The target was a BamE domain-containing protein from Oxalobacteraceae, annotated as an outer membrane protein assembly factor. Its binding site lay on strands near the C-terminus, together with a short helical turn and the terminal loop.

Target sequence: MKNFLRAVSGFVCGLLMFGCNGRAIEDFGLEKLIKGVSSEADVRSAMGEPETVRDEENGARTLEYPKGPSGHRTFMINLDAQGVFQAYTQVLTPENFATIEAGMSRDQVRRKLGKPRTVVKFGLKNEEVWDWRYLEGPVTERFFNVHFDIDSGKVTRTSVSDPVMG

Starting sequence of the 80-residue minibinder: SERERRRRQAIEELRVAAKIHGAEGLEDALRRELGKGFEDLSDEELDLLYDVAREIFFDAPGPPTPENIIREVRRRLRAR

Predicted structure:
Amino acid sequence: MKNFLRAVSGFVCGLLMFGCNGRAIEDFGLEKLIKGVSSEADVRSAMGEPETVRDEENGARTLEYPKGPSGHRTFMINLDAQGVFQAYTQVLTPENFATIEAGMSRDQVRRKLGKPRTVVKFGLKNEEVWDWRYLEGPVTERFFNVHFDIDSGKVTRTSVSDPVMG
Amino acid sequence: SERERRRRQAIEELRVAAKIHGAEGLEDALRRELGKGFEDLSDEELDLLYDVAREIFFDAPGPPTPENIIREVRRRLRAR
Repeated sequence: MKNFLRAVSGFVCGLLMFGCNGRAIEDFGLEKLIKGVSSEADVRSAMGEPETVRDEENGARTLEYPKGPSGHRTFMINLDAQGVFQAYTQVLTPENFATIEAGMSRDQVRRKLGKPRTVVKFGLKNEEVWDWRYLEGPVTERFFNVHFDIDSGKVTRTSVSDPVMG
Repeated sequence: SERERRRRQAIEELRVAAKIHGAEGLEDALRRELGKGFEDLSDEELDLLYDVAREIFFDAPGPPTPENIIREVRRRLRAR
């Protein structure tokens, strides 16, 4: 019954998953990755299939892992030109949101924040709004919104809003 | 006509935005407060609802409830 004791240890980690540390559940696969050692196969085994794979000019790759439309984290995992894990970043943070400036293209915003939760168009006002759910504090959920001019494809402004059921 | 096309577009975009933001009751709140469905709004009323909804969904603090949107529309109609 040694496997059952490992399952009980997993239950303790599961308890952290449910009540004490949601981070532990969401980050469990990330904690297994070792800089300079883990391969892309190790990353995919730990994190699952990425939403997007971006080939960088230097031969490096970035794997995008959004945590779904109701989640509040998106991980960007960087692999070097040899396919070896170097770093991960949780990109849905106020610090990163502050780097979104008027004049940025859709691609520039997508590279910084990953897949938006929703895209809403107000075509009669030439406006398209992308949003992401994030945690402003330990419990407060908000939406970060990026507004685009549809014709130019450029950011006009950003804003913060609250979910209806939040 | 072009007017009819623009009205249909505004209404469809309002419905999509309301659904995405959990405010599907927007037309029901409009009927309760103004006695009109989307198709019954004047062009001016529809333009105002379109602008107010965009502002409240994306710029207002607090939940963008149908009631908050329609209350603001009523407030602005009285100010005209």

The binder faced this site with helix 1, helix 3 and the loop after helix 3. All structures and outcomes here are predictions, with no measured affinities behind them. Each design was made from, and compared with, the best so far, called the working design. Mutations always refer to the binder.

## Design 1

The p.Phe58His variant was predicted to reduce affinity sharply. Phe58, in helix 3, had nestled among the target's Val120, Phe122, Val129, Asn145 and His147, while its backbone hydrogen-bonded to Asn145 and Ser159. With histidine, no reliable complex emerged. A smaller, polar ring probably suited this partly hydrophobic patch poorly. The mutation was dropped.

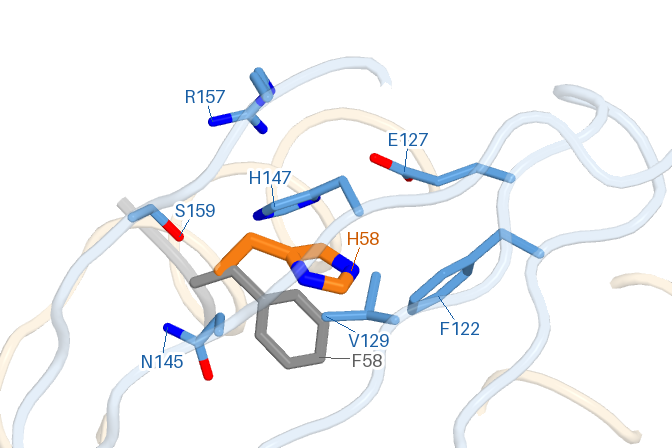
p.Phe58His overlaid on the earlier pose near target Phe122, Val129, Asn145 and His147, with the old side chain gray, the new one orange and target residues blue. Each close-up shows one of several predicted models, with close polar atoms joined by dashes; a bond that most other predictions lack is treated as absent in the text.

## Design 2

With p.Phe57His swapped in, the binder was modelled as much weaker. Phe57, in helix 3, had contributed only a backbone hydrogen bond to the target's Ser161, and the variant could not be placed confidently. Histidine has the same backbone, so the contacts left this result unexplained. Phe57 stayed.

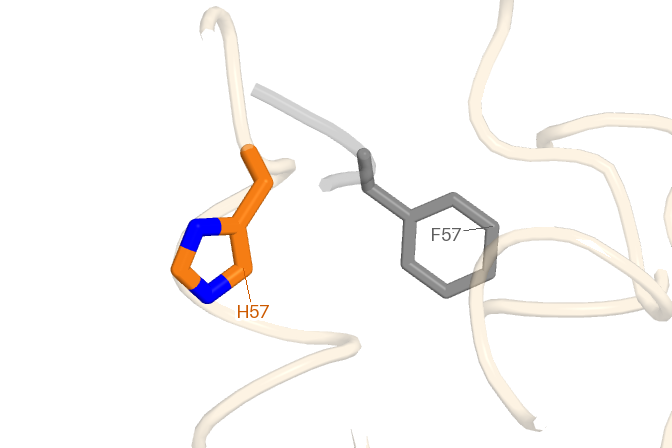
p.Phe57His overlaid on the earlier pose, with no target residue near enough to draw.

## Design 3

Following p.His21Phe, the target was expected to be bound better. His21, in helix 1, had only grazed the target's Arg117, Val120, Asp131 and Val164, whereas phenylalanine packed against Val120 and Phe143. A nonpolar ring probably matched those hydrophobic side chains better. This became the working design.

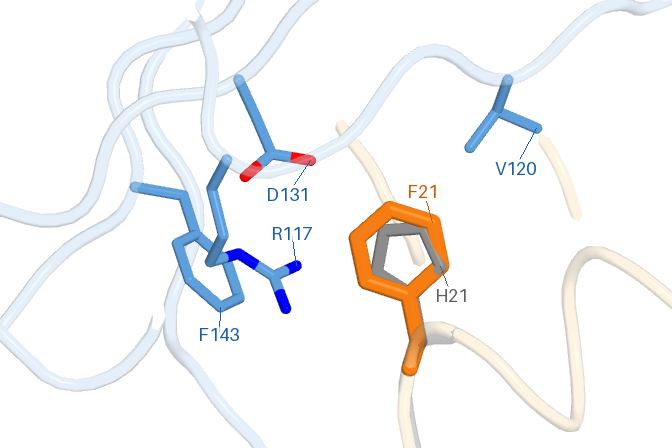
p.His21Phe with target Arg117, Val120, Asp131 and Phe143.

## Design 4

Together, p.Gly37Pro and p.Asp51Glu made predicted binding far weaker. Gly37 sat in a loop without lasting target contact, and Asp51, in helix 3, had formed a salt bridge with the target's Lys125. The variant yielded no trustworthy pose. Proline may have forbidden a bend that glycine allowed, but this design could not separate the mutations. Neither was kept.

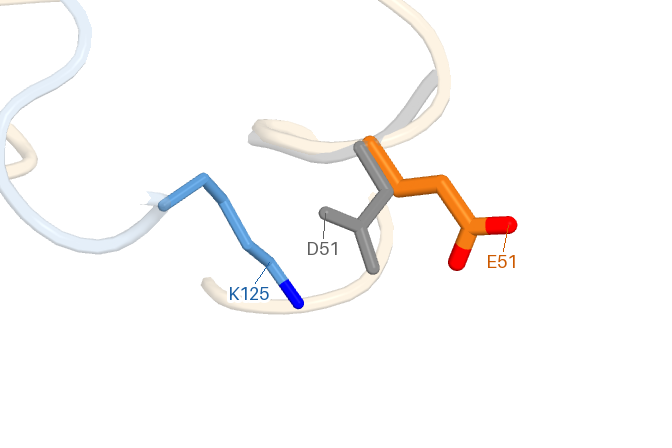
p.Asp51Glu overlaid on the earlier pose, beside target Lys125.

## Design 5

In the models, p.Ala60Pro appeared to compromise binding severely. Ala60, in the loop after helix 3, had no persistent target contact. Proline brushed the target's Ser161, and binder Gly62 lost its backbone hydrogen bond to Asp162. A second proline beside binder Pro61 may have constrained the loop unfavorably. It was discarded.

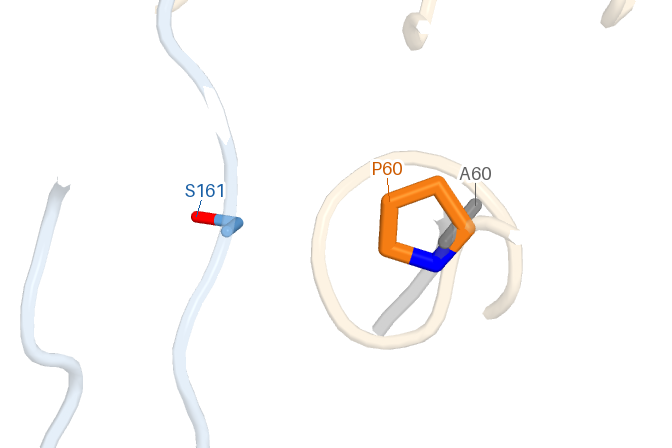
p.Ala60Pro beside target Ser161.

## Design 6

Combining p.Ile11Val with p.Ala60Pro was computed to reduce affinity greatly. Neither Ile11, in helix 1, nor Ala60 had steadily touched the target, yet no dependable pose was found. The proline had already fared badly alone, so the valine's effect remained unknown. Both were dropped.

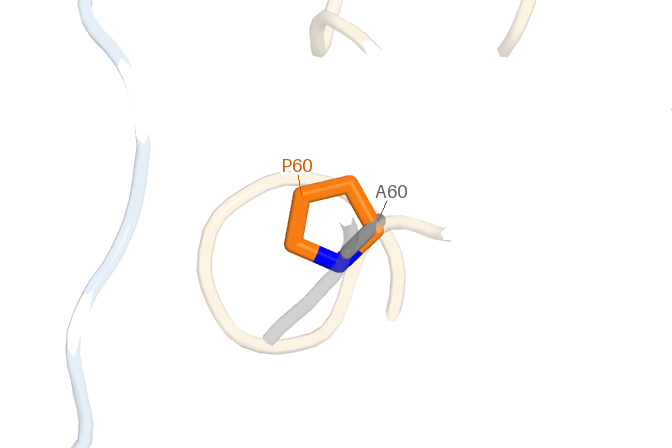
p.Ala60Pro, with no target residue within drawing distance.

## Design 7

With p.Arg54Tyr and p.Pro64Phe, the binder ended up stronger in the prediction. Arg54, in helix 3, had packed against the target's Phe122 and Lys125 and formed a salt bridge with Glu127, but its positive charge sat close to that of Lys125. Tyrosine removed this likely repulsion, extended the packing to Glu127 and His147, and hydrogen-bonded to Glu127, His147 and Arg157.

In the loop, Pro64 had rested on the target's Val164, whereas Phe64 only skimmed Ser161 and Asp162. The contacts pointed toward the tyrosine, although this pair alone could not assign credit. Both mutations entered the working design.

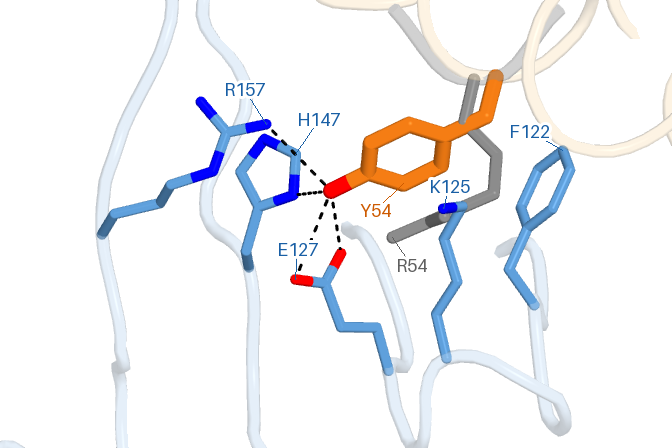
p.Arg54Tyr with target Phe122, Lys125, Glu127, His147 and Arg157.

## Design 8

Following p.Ala17Ile and p.Tyr54Arg, the target was predicted to be bound far worse. In helix 1, Ala17 had lain against the target's Phe122, and isoleucine reached Val120 as well. Arginine regained its salt bridge to Glu127, but gave up tyrosine's hydrogen bonds and again placed like charge beside Lys125. Either mutation could have contributed, and neither was retained.

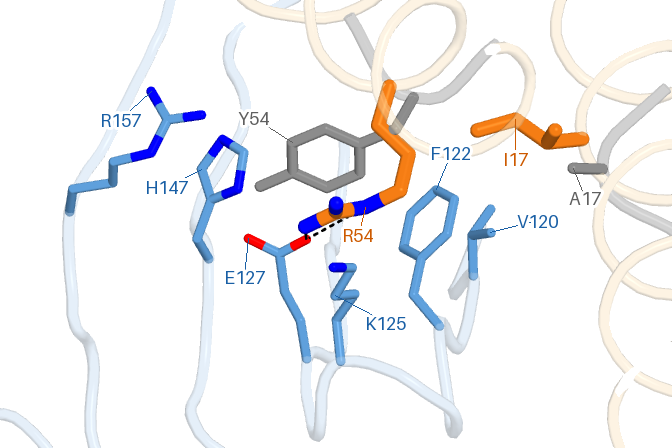
p.Tyr54Arg and p.Ala17Ile with target Val120, Phe122, Lys125, Glu127, His147 and Arg157.

## Design 9

Alone, p.Asp51Glu made predicted binding essentially no different. The longer acid preserved the salt bridge to the target's Lys125, although binder Tyr54 stopped packing against His147. This tolerance cast suspicion on the proline in design 4, albeit in a slightly different background. Asp51 remained.

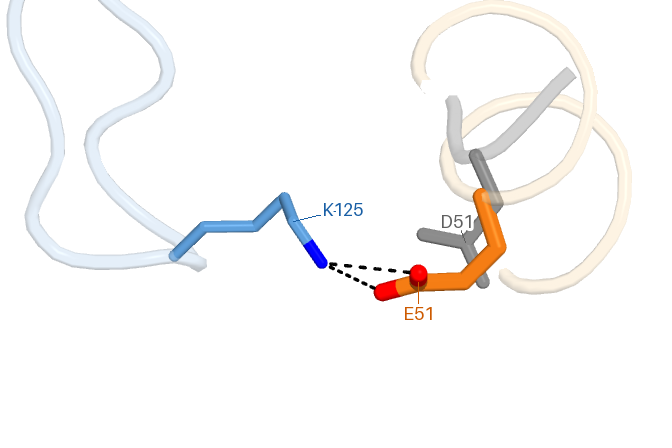
p.Asp51Glu beside target Lys125.

## Design 10

By itself, p.Tyr54Arg appeared to compromise modelled binding. Arginine again traded tyrosine's hydrogen bonds and His147 packing for a salt bridge with the target's Glu127 and likely repulsion from Lys125. Because Phe64 was unchanged, this isolated a benefit of Tyr54, which stayed. The loss was smaller than in design 8, suggesting that Ile17 had added its own cost.

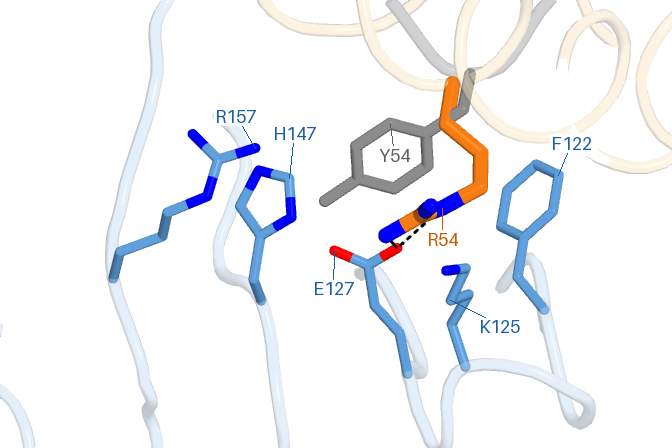
p.Tyr54Arg with target Phe122, Lys125, Glu127, His147 and Arg157.

## Design 11

The variant carrying p.Ala17Ile and p.Asp51Glu was predicted to reduce affinity heavily. Ile17 still touched the target's Phe122, and Glu51 still paired with Lys125. Elsewhere, binder Val16 gained packing on Val120, and Phe64 a backbone hydrogen bond with Met165. However, binder Arg6 left Leu124, and Tyr50 lost both its Phe122 packing and its hydrogen bond to the Gly123 backbone.

Since Glu51 alone had been neutral, the bulky, branched isoleucine probably disturbed the fit around Phe122. Both mutations were set aside.

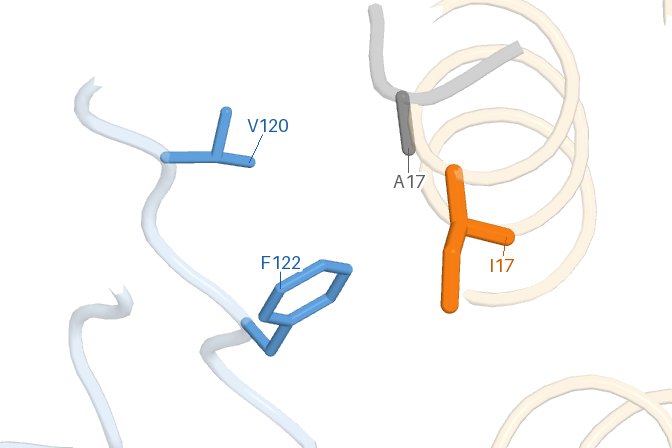
p.Ala17Ile with target Val120 and Phe122.

## Design 12

Swapping in p.Asp51Glu and p.Pro61Ile gave a weaker computed binder. The salt bridge to the target's Lys125 survived, while Ile61 lost proline's light touch on Asp162. Given design 9, the loop mutation was the likelier cause, perhaps through lost rigidity, as so faint a contact explained little. Neither was adopted.

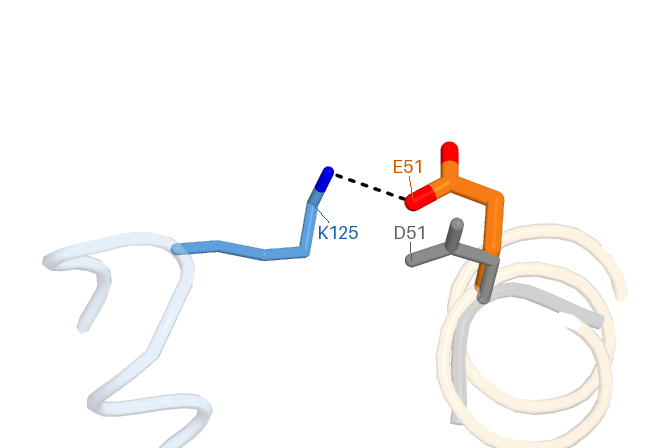
p.Asp51Glu and target Lys125.

## Design 13

Following p.Ala10Leu and p.Asp59Asn, the target was expected to be bound about as well as before. In helix 1, leucine packed against the target's Leu124, which alanine had scarcely reached, but binder Arg6 and Gln9 lost their hold there. In helix 3, neutral Asn59 gave up the salt bridge to Arg157 and merely grazed Val160.

Binder Phe21 and Gly22 gained backbone hydrogen bonds to Val164 and Gly166, respectively, and Ala23 packed against Val164, while Tyr54 lost its hydrogen bond to His147. Gains and losses may have cancelled. The working design was unchanged.

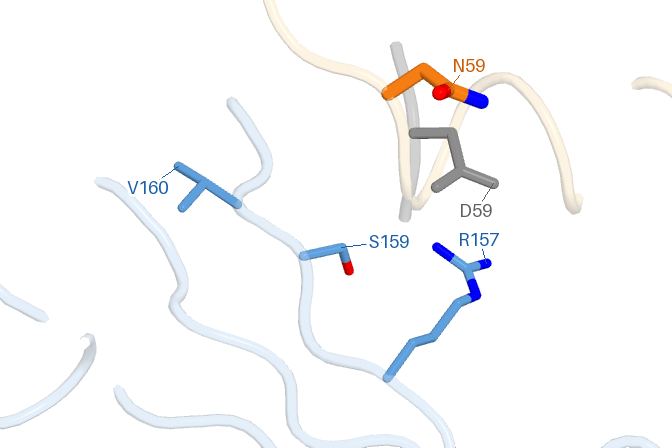
p.Asp59Asn with target Arg157, Ser159 and Val160.

## Design 14

Together, p.Tyr50Pro and p.Pro63Arg made modelled binding much weaker. Tyr50, in helix 3, had packed against the target's Phe122, Leu124 and Lys125 and hydrogen-bonded to the backbone of Gly123 and Leu124. Pro63, in the loop, had only brushed the target's Pro163 and Val164. No convincing pose remained. Replacing a well-connected ring with helix-breaking proline was a plausible cause, though untested alone. Both were rejected.

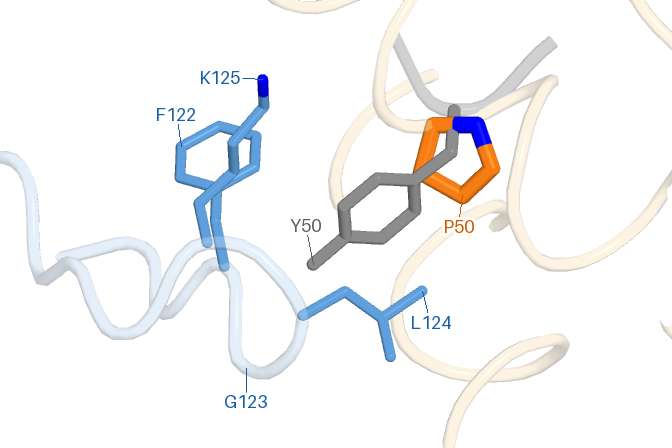
p.Tyr50Pro with target Phe122, Gly123, Leu124 and Lys125.

## Design 15

In the predictions, p.Glu13Leu with p.Tyr54Phe appeared to compromise binding badly. Glu13, in helix 1, had packed against the target's Lys121 and Phe122 and hydrogen-bonded to the Gly123 backbone. Tyr54 had hydrogen-bonded to Glu127, His147 and Arg157. The variant could not be positioned reliably. Neither new side chain can form conventional hydrogen bonds, which may have mattered at either position. Neither was carried forward.

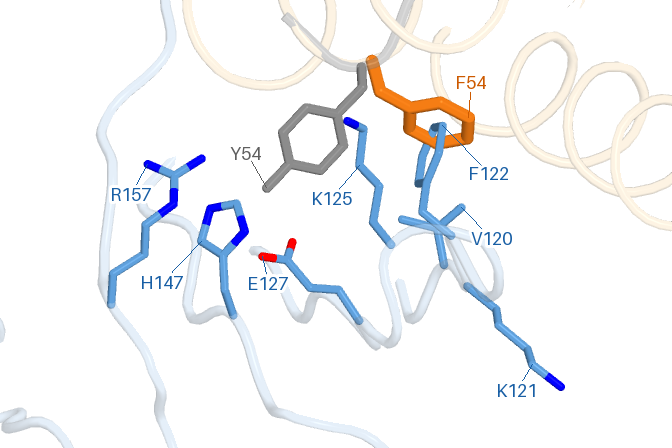
p.Tyr54Phe overlaid on the earlier pose, near target Phe122, Lys125, Glu127, His147 and Arg157.

## The resulting binder and the target's preferences

The best overall was design 7, carrying p.His21Phe, p.Arg54Tyr and p.Pro64Phe. It had a confidently modelled interface and was predicted to bind far better than the starting binder.

Final sequence: SERERRRRQAIEELRVAAKIFGAEGLEDALRRELGKGFEDLSDEELDLLYDVAYEIFFDAPGPFTPENIIREVRRRLRAR

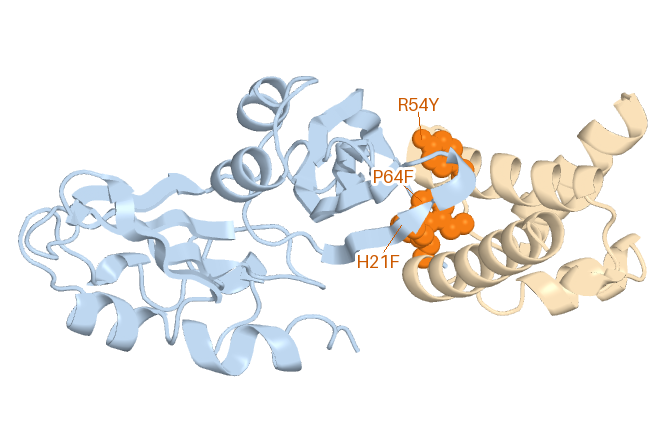
The final complex, with the target pale blue, the binder pale orange and side chains that differ from the start as orange spheres.

The predictions favored aromatic side chains around the target's Val120 and Phe122. On the binder, that meant phenylalanine at 21 and 58, and tyrosine at 54, where a ring could pack while its hydroxyl met polar neighbors. A small residue at 17 seemed to leave room for Phe122. Tyr50 and Glu13 held the target's turn at Gly123 in the models, though neither was changed alone. Either acid served at 51, opposite Lys125, whereas the Asp59 salt bridge could be lost without net cost, at least alongside Leu10. Phe64 had no demonstrated benefit of its own.

The predictions disfavored histidine at 21, 57 and 58, arginine at 54 beside the target's Lys125, and proline at 60. With less certainty, they also argued against bulk at 17, proline at 37 or 50, replacing Pro61, and stripping the polar groups from 13 and 54 together.